# Shaping a minibinder against a Pseudonocardia homeodomain-like protein

The target was a homeodomain-like domain-containing protein from Pseudonocardia.

Target sequence: MADGDESERVADLARLIARDPESLSDDELVRLISTWGDLRRSAPENLGRAIAVLYRRDRLSWPEIGRRTGVPAMTAHDWARRYLSPGEDEAR

Starting minibinder: SRELDRIQEDFNIAMSLLVVKHDAAADRLRAGDGGARAEIRRILRAMARTILRTQRRRAAALS

All structures and effects on binding described here were computational predictions, not measurements.

## Where the two binder helices meet the target

The first candidate carried F11Y in binder helix 1, where the phenylalanine had rested against the target's V10. The substitution was predicted to be helpful, and this candidate became the baseline, the best design so far and the parent of the next. The tyrosine only grazed target V10 and L13, so contacts did not explain the gain. Its hydroxyl may have suited a partly exposed position.

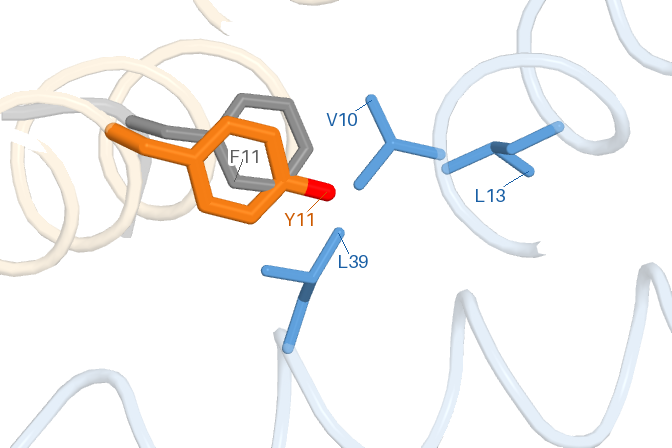
F11Y near target V10, L13 and L39, with the old side chain in gray, the new one in orange and target residues in blue. Throughout, dashed lines are the polar contacts of just the one model drawn; the text goes by what most predictions agree on, which may be fewer bonds.

Farther along helix 1, K21T replaced a lysine that just brushed the target's T69. The predicted effect was strongly negative, and the lysine stayed. No reliable bound arrangement emerged. Threonine is short, branches near the backbone and favors helices less than lysine does, so it may have cost both reach and helix stability.

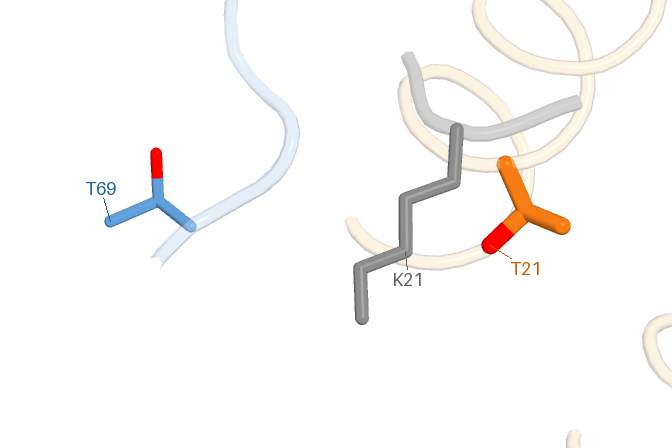
K21T beside target T69, with the variant laid onto the earlier design's pose.

In binder helix 2, Q55L replaced a glutamine that lay against target S7 and V10 and hydrogen-bonded to both the backbone and side chain of S7. It was predicted to improve binding and joined the baseline. The leucine settled against target V10 and A11, while binder L4 gained contact with target D3, and binder Q8 touched and hydrogen-bonded to target E6. Covering this nonpolar patch was probably worth more than hydrogen bonds that water could also supply.

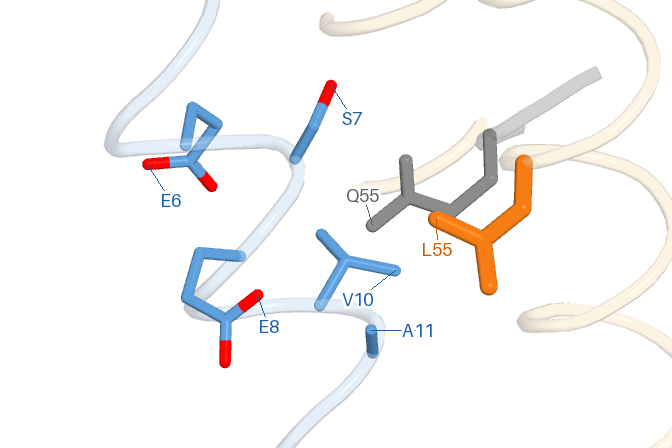
Q55L among target residues including S7, V10 and A11.

The next candidate combined V20K, K21S and R58Y. Binder V20 had nestled against target V71 and W79, binder K21 had met target G70, and binder R58 had hydrogen-bonded to target S7 and the backbone of target D3. Together the substitutions were predicted to be very harmful, and none was kept. The binder could not be placed with confidence. A charge on a hydrophobic patch, a shortened side chain and lost hydrogen bonds were all plausible causes that this candidate could not separate.

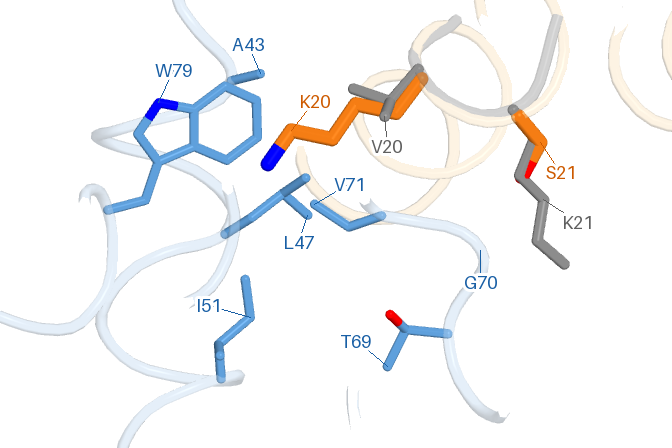
V20K and K21S laid onto the earlier design's pose, near target T69, G70, V71 and W79.

## Helix 2 and the target's N-terminal helix

L55P put proline in place of the binder leucine that covered target V10 and A11. This was predicted to impair binding severely, so the baseline stood. The complex had no dependable structure. Proline lacks the backbone hydrogen needed for helical hydrogen bonding, and it probably distorted helix 2.

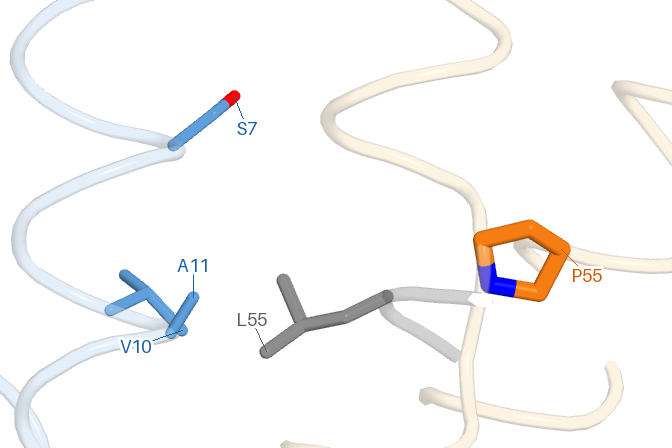
L55P opposite target S7, V10 and A11.

With A48V, a binder alanine that scarcely reached the target's I17 became a valine. The predicted effect was positive, and the substitution was carried forward. The valine made full contact with target I17. Elsewhere, binder D23 gained a hydrogen bond to target W36, and binder R58 gained a salt bridge to target D3 while losing its packing against target S7. The two extra methyl groups likely filled a small hydrophobic gap.

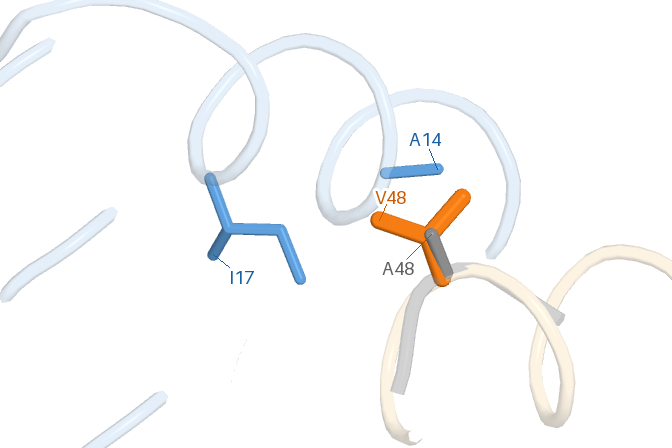
A48V next to target A14 and I17.

Near the binder's C-terminus, L62I altered a leucine that leaned on the target's D3. It was predicted to be harmless but brought no gain, and was not adopted. The isoleucine made no consistent contact with the target, suggesting that this contact between a nonpolar side chain and an acidic one contributed little.

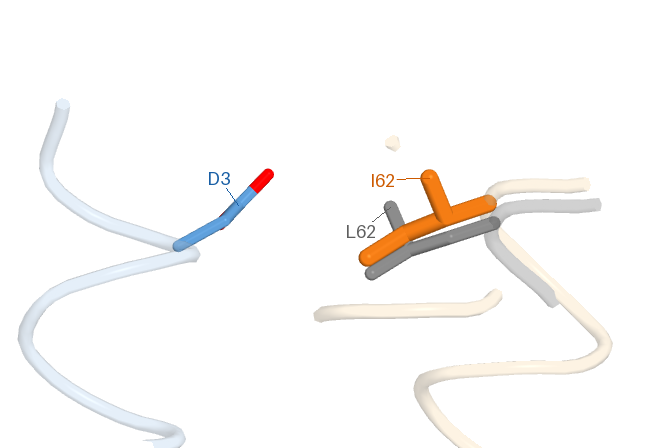
L62I near target D3.

L55Q restored the original glutamine where the binder's leucine now touched target S7, V10 and A11. The reversal was predicted to be harmful, and leucine remained. Glutamine still met target V10 and A11 and hydrogen-bonded to the S7 backbone, and binder L44 picked up target I17. However, binder R58 lost its hydrogen bond and salt bridge to target D3, and binder D23 lost its hydrogen bond to target W36. The comparison had now favored leucine in both directions, supporting a preference for a nonpolar side chain here.

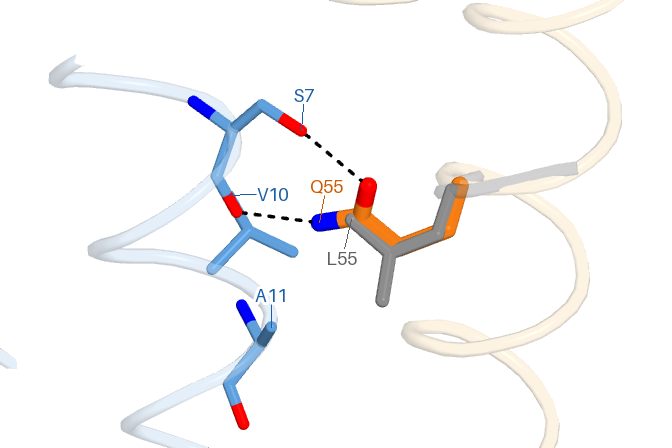
L55Q facing target S7, V10 and A11.

## Along the face of helix 1

Another candidate brought together I13P, L17M and D23Y. Binder I13 had lightly touched target N46 and L47, and binder L17 had skimmed target L47, T69 and V71. Binder D23 had held a salt bridge with target R40 and a hydrogen bond with target W36. The predicted effect was sharply negative, and the set was discarded. No trustworthy binding geometry was found. A mid-helix proline and the loss of the salt bridge were both reasonable suspects, though no substitution was isolated.

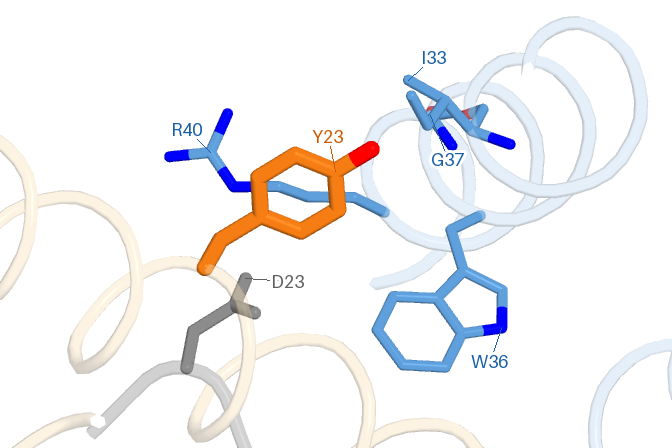
D23Y near target I33, W36, G37 and R40.

Y11R exchanged the binder tyrosine resting on target V10 for an arginine. It was predicted to impair binding greatly, and tyrosine was retained. The arginine kept the contact with target V10 and even formed a salt bridge with target E6. Yet hydrogen bonds from binder S16 to the target's L39 backbone and from binder D23 to target W36 disappeared, as did the contact of binder L55 with target S7. An aromatic ring here may have helped seat the whole binder in a way that a new charge pair could not.

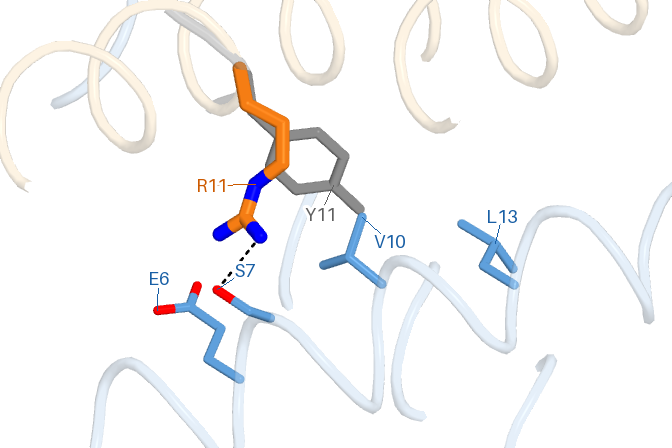
Y11R beside target E6, S7, V10 and L13.

On its own, I13K replaced the binder isoleucine at the fringe of target N46 and L47. The substitution was predicted to be highly harmful and was dropped. The binder's position on the target became uncertain. Isoleucine's faint contacts did not account for so large an effect, although a charge near the target's nonpolar L47 may have been poorly tolerated.

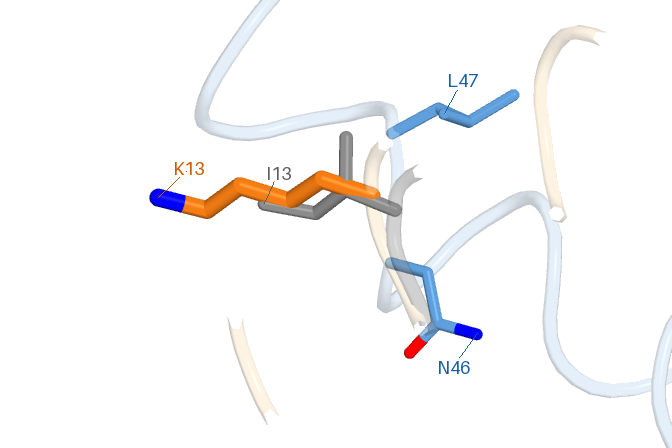
I13K by target N46 and L47, with the variant superimposed on the earlier design's pose.

N12S, H22L and I51F arrived in one candidate. Binder N12 had made glancing contact with target N46, binder H22 had lain against target W36, and binder I51 in helix 2 had fitted among target V10, L13 and A14. The combination was predicted to impair binding badly, leaving the baseline unchanged. It gave no convincing bound structure. Phenylalanine might have been too bulky for the isoleucine's niche, but either helix 1 substitution could also have been responsible.

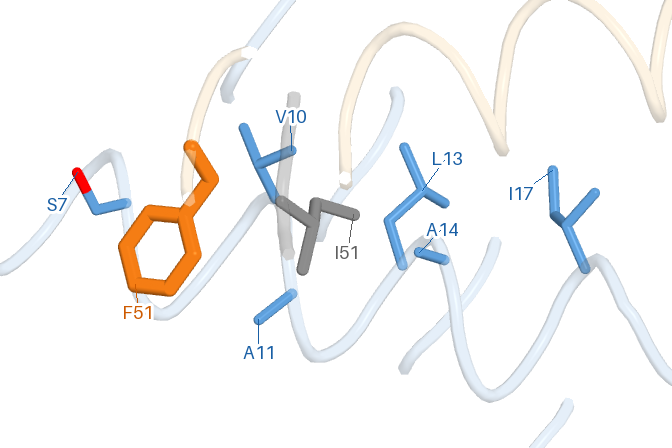
I51F amid target residues including V10, L13 and A14.

The following candidate carried K21R, D23E and A46L. Binder K21 had touched target G70, binder D23 had bonded to target W36 and R40, and binder A46 in helix 2 had no regular target partner. The predicted effect was positive, and all three entered the baseline. The arginine spanned target T69 and G70, the glutamate kept the salt bridge to target R40 without the hydrogen bond to W36, and the leucine found no lasting contact. Binder I13 also closed onto target N46, and binder A24 onto target P72. Longer side chains of unchanged charge may have let helix 1 sit more snugly, though the credit belonged to the group.

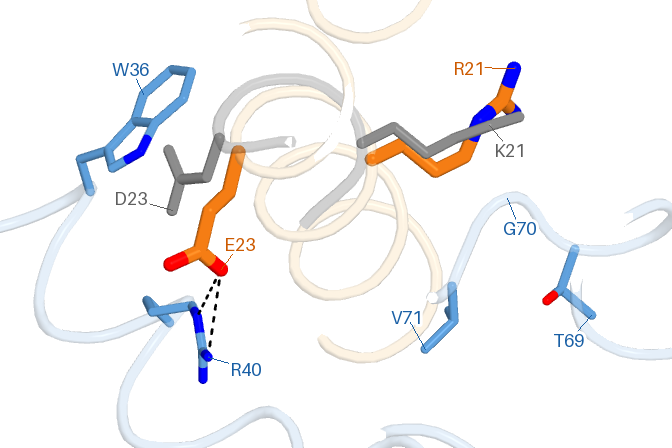
K21R and D23E with target W36, R40, T69, G70 and V71.

## Charged positions and the flanks of helix 2

R49E reversed the charge of a binder arginine in helix 2 that had no persistent contact with the target. It was predicted to be very harmful, so arginine stayed. The glutamate made no such contact either, but binder I13 and A24 lost their hold on target N46 and P72, respectively. The cause was presumably indirect, perhaps a disturbed charge balance within the binder or repulsion from the target's acidic residues.

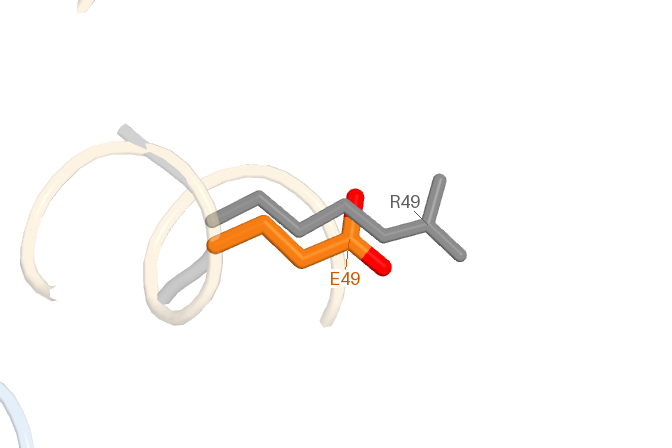
R49E, with no target residue close enough to be drawn.

In helix 1, E23M swapped the binder glutamate paired with target R40 for an uncharged side chain of similar length. A large negative effect was predicted, and glutamate was kept. Methionine lay against target R40 but could not form a salt bridge, and the contacts of binder I13 and A24 again fell away. This suggested that the position needed a negative charge, which both aspartate and glutamate had supplied.

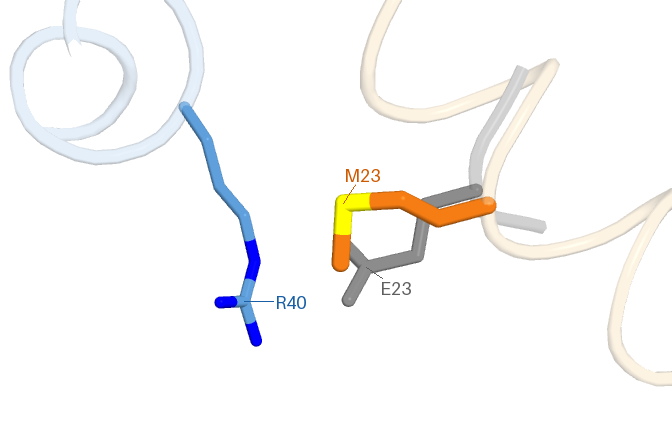
E23M next to target R40.

L62T placed a small polar residue where the binder's leucine met target D3. The predicted effect was neutral, and the baseline did not change. Threonine only brushed target D3, consistent with the earlier sign that this end of the helix mattered little.

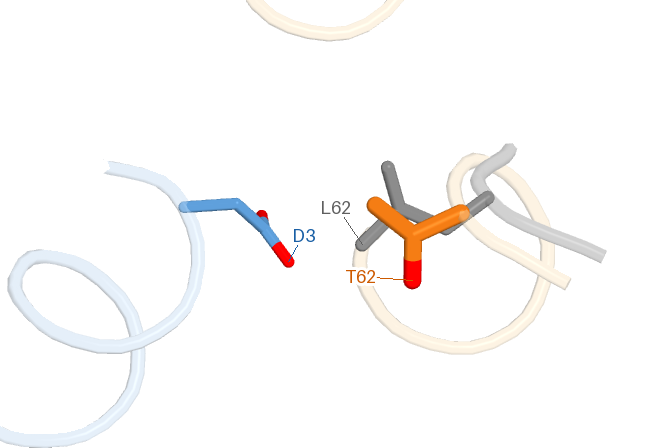
L62T beside target D3.

L52N changed a leucine in binder helix 2 that had no stable contact with the target. This candidate was predicted to be harmless, with no advantage, and was not carried forward. Asparagine likewise stayed clear of the target, and the leucine was apparently not essential for supporting the interface.

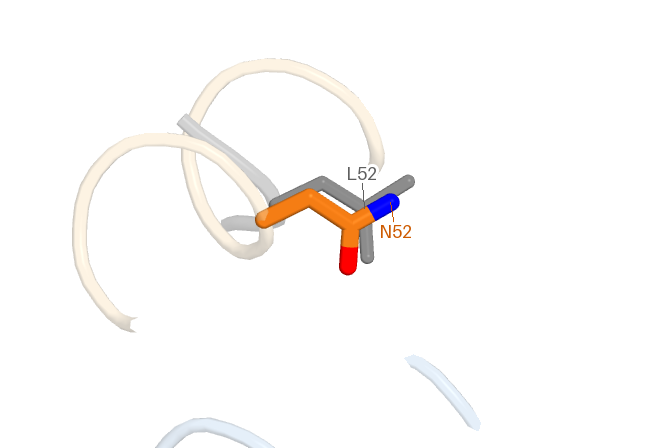
L52N, with no target residue within drawing distance.

D10Q, Y11F and L55A were tried together. Binder D10 had no regular target contact, binder Y11 had rested on target V10, and binder L55 had covered target S7, V10 and A11. The trio was predicted to impair binding and was set aside. Glutamine remained off the interface and phenylalanine still met target V10, but alanine lost the leucine's contacts, and binder R58 lost its salt bridge to target D3. The result fitted the earlier preferences for tyrosine and leucine, without showing how much each substitution cost.

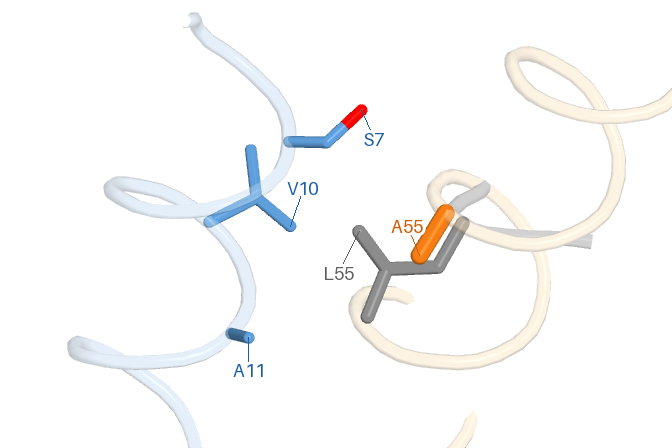
L55A across from target S7, V10 and A11.

## The interface as a whole

The best design overall carried F11Y, K21R, D23E, A46L, A48V and Q55L. It was predicted to bind far better than the starting minibinder, with a confidently modelled interface.

Final sequence: SRELDRIQEDYNIAMSLLVVRHEAAADRLRAGDGGARAEIRRILRLMVRTILRTLRRRAAALS

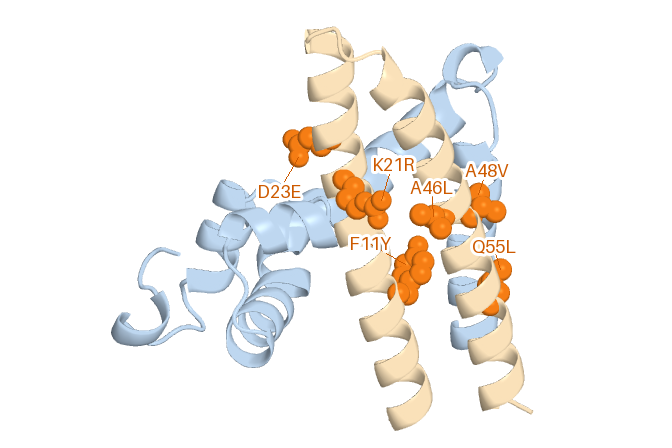
The whole final complex, with the target in pale blue, the binder in pale orange and the side chains that differ from the start as orange spheres.

The predictions favored a binder that laid nonpolar side chains along the target's N-terminal helix: valine at binder position 48 against target I17, isoleucine at 51 among target V10, L13 and A14, and leucine at 55 over target V10 and A11. Binder position 11 did best with an aromatic ring, preferably tyrosine. Binder M15, V19, H22 and M47 covered the region of target W36 and L39, and binder V20 met target V71 and W79, although none of these was tested alone.

Among polar contacts, the predictions favored an acidic residue at binder position 23 facing target R40, and a long basic side chain at 21 beside target T69 and G70. The best design also retained hydrogen bonds from binder S16 to target L39 and N46, and from binder R58 to target D3 and S7. Binder positions 52 and 62 tolerated the substitutions tried.

In the binder, the predictions disfavored proline within the helices, a positive charge at 11 or 13, threonine at 21, loss of the charge at 23 and glutamine at 55. They also favored keeping binder R49 over a glutamate, even though it had no direct partner on the target.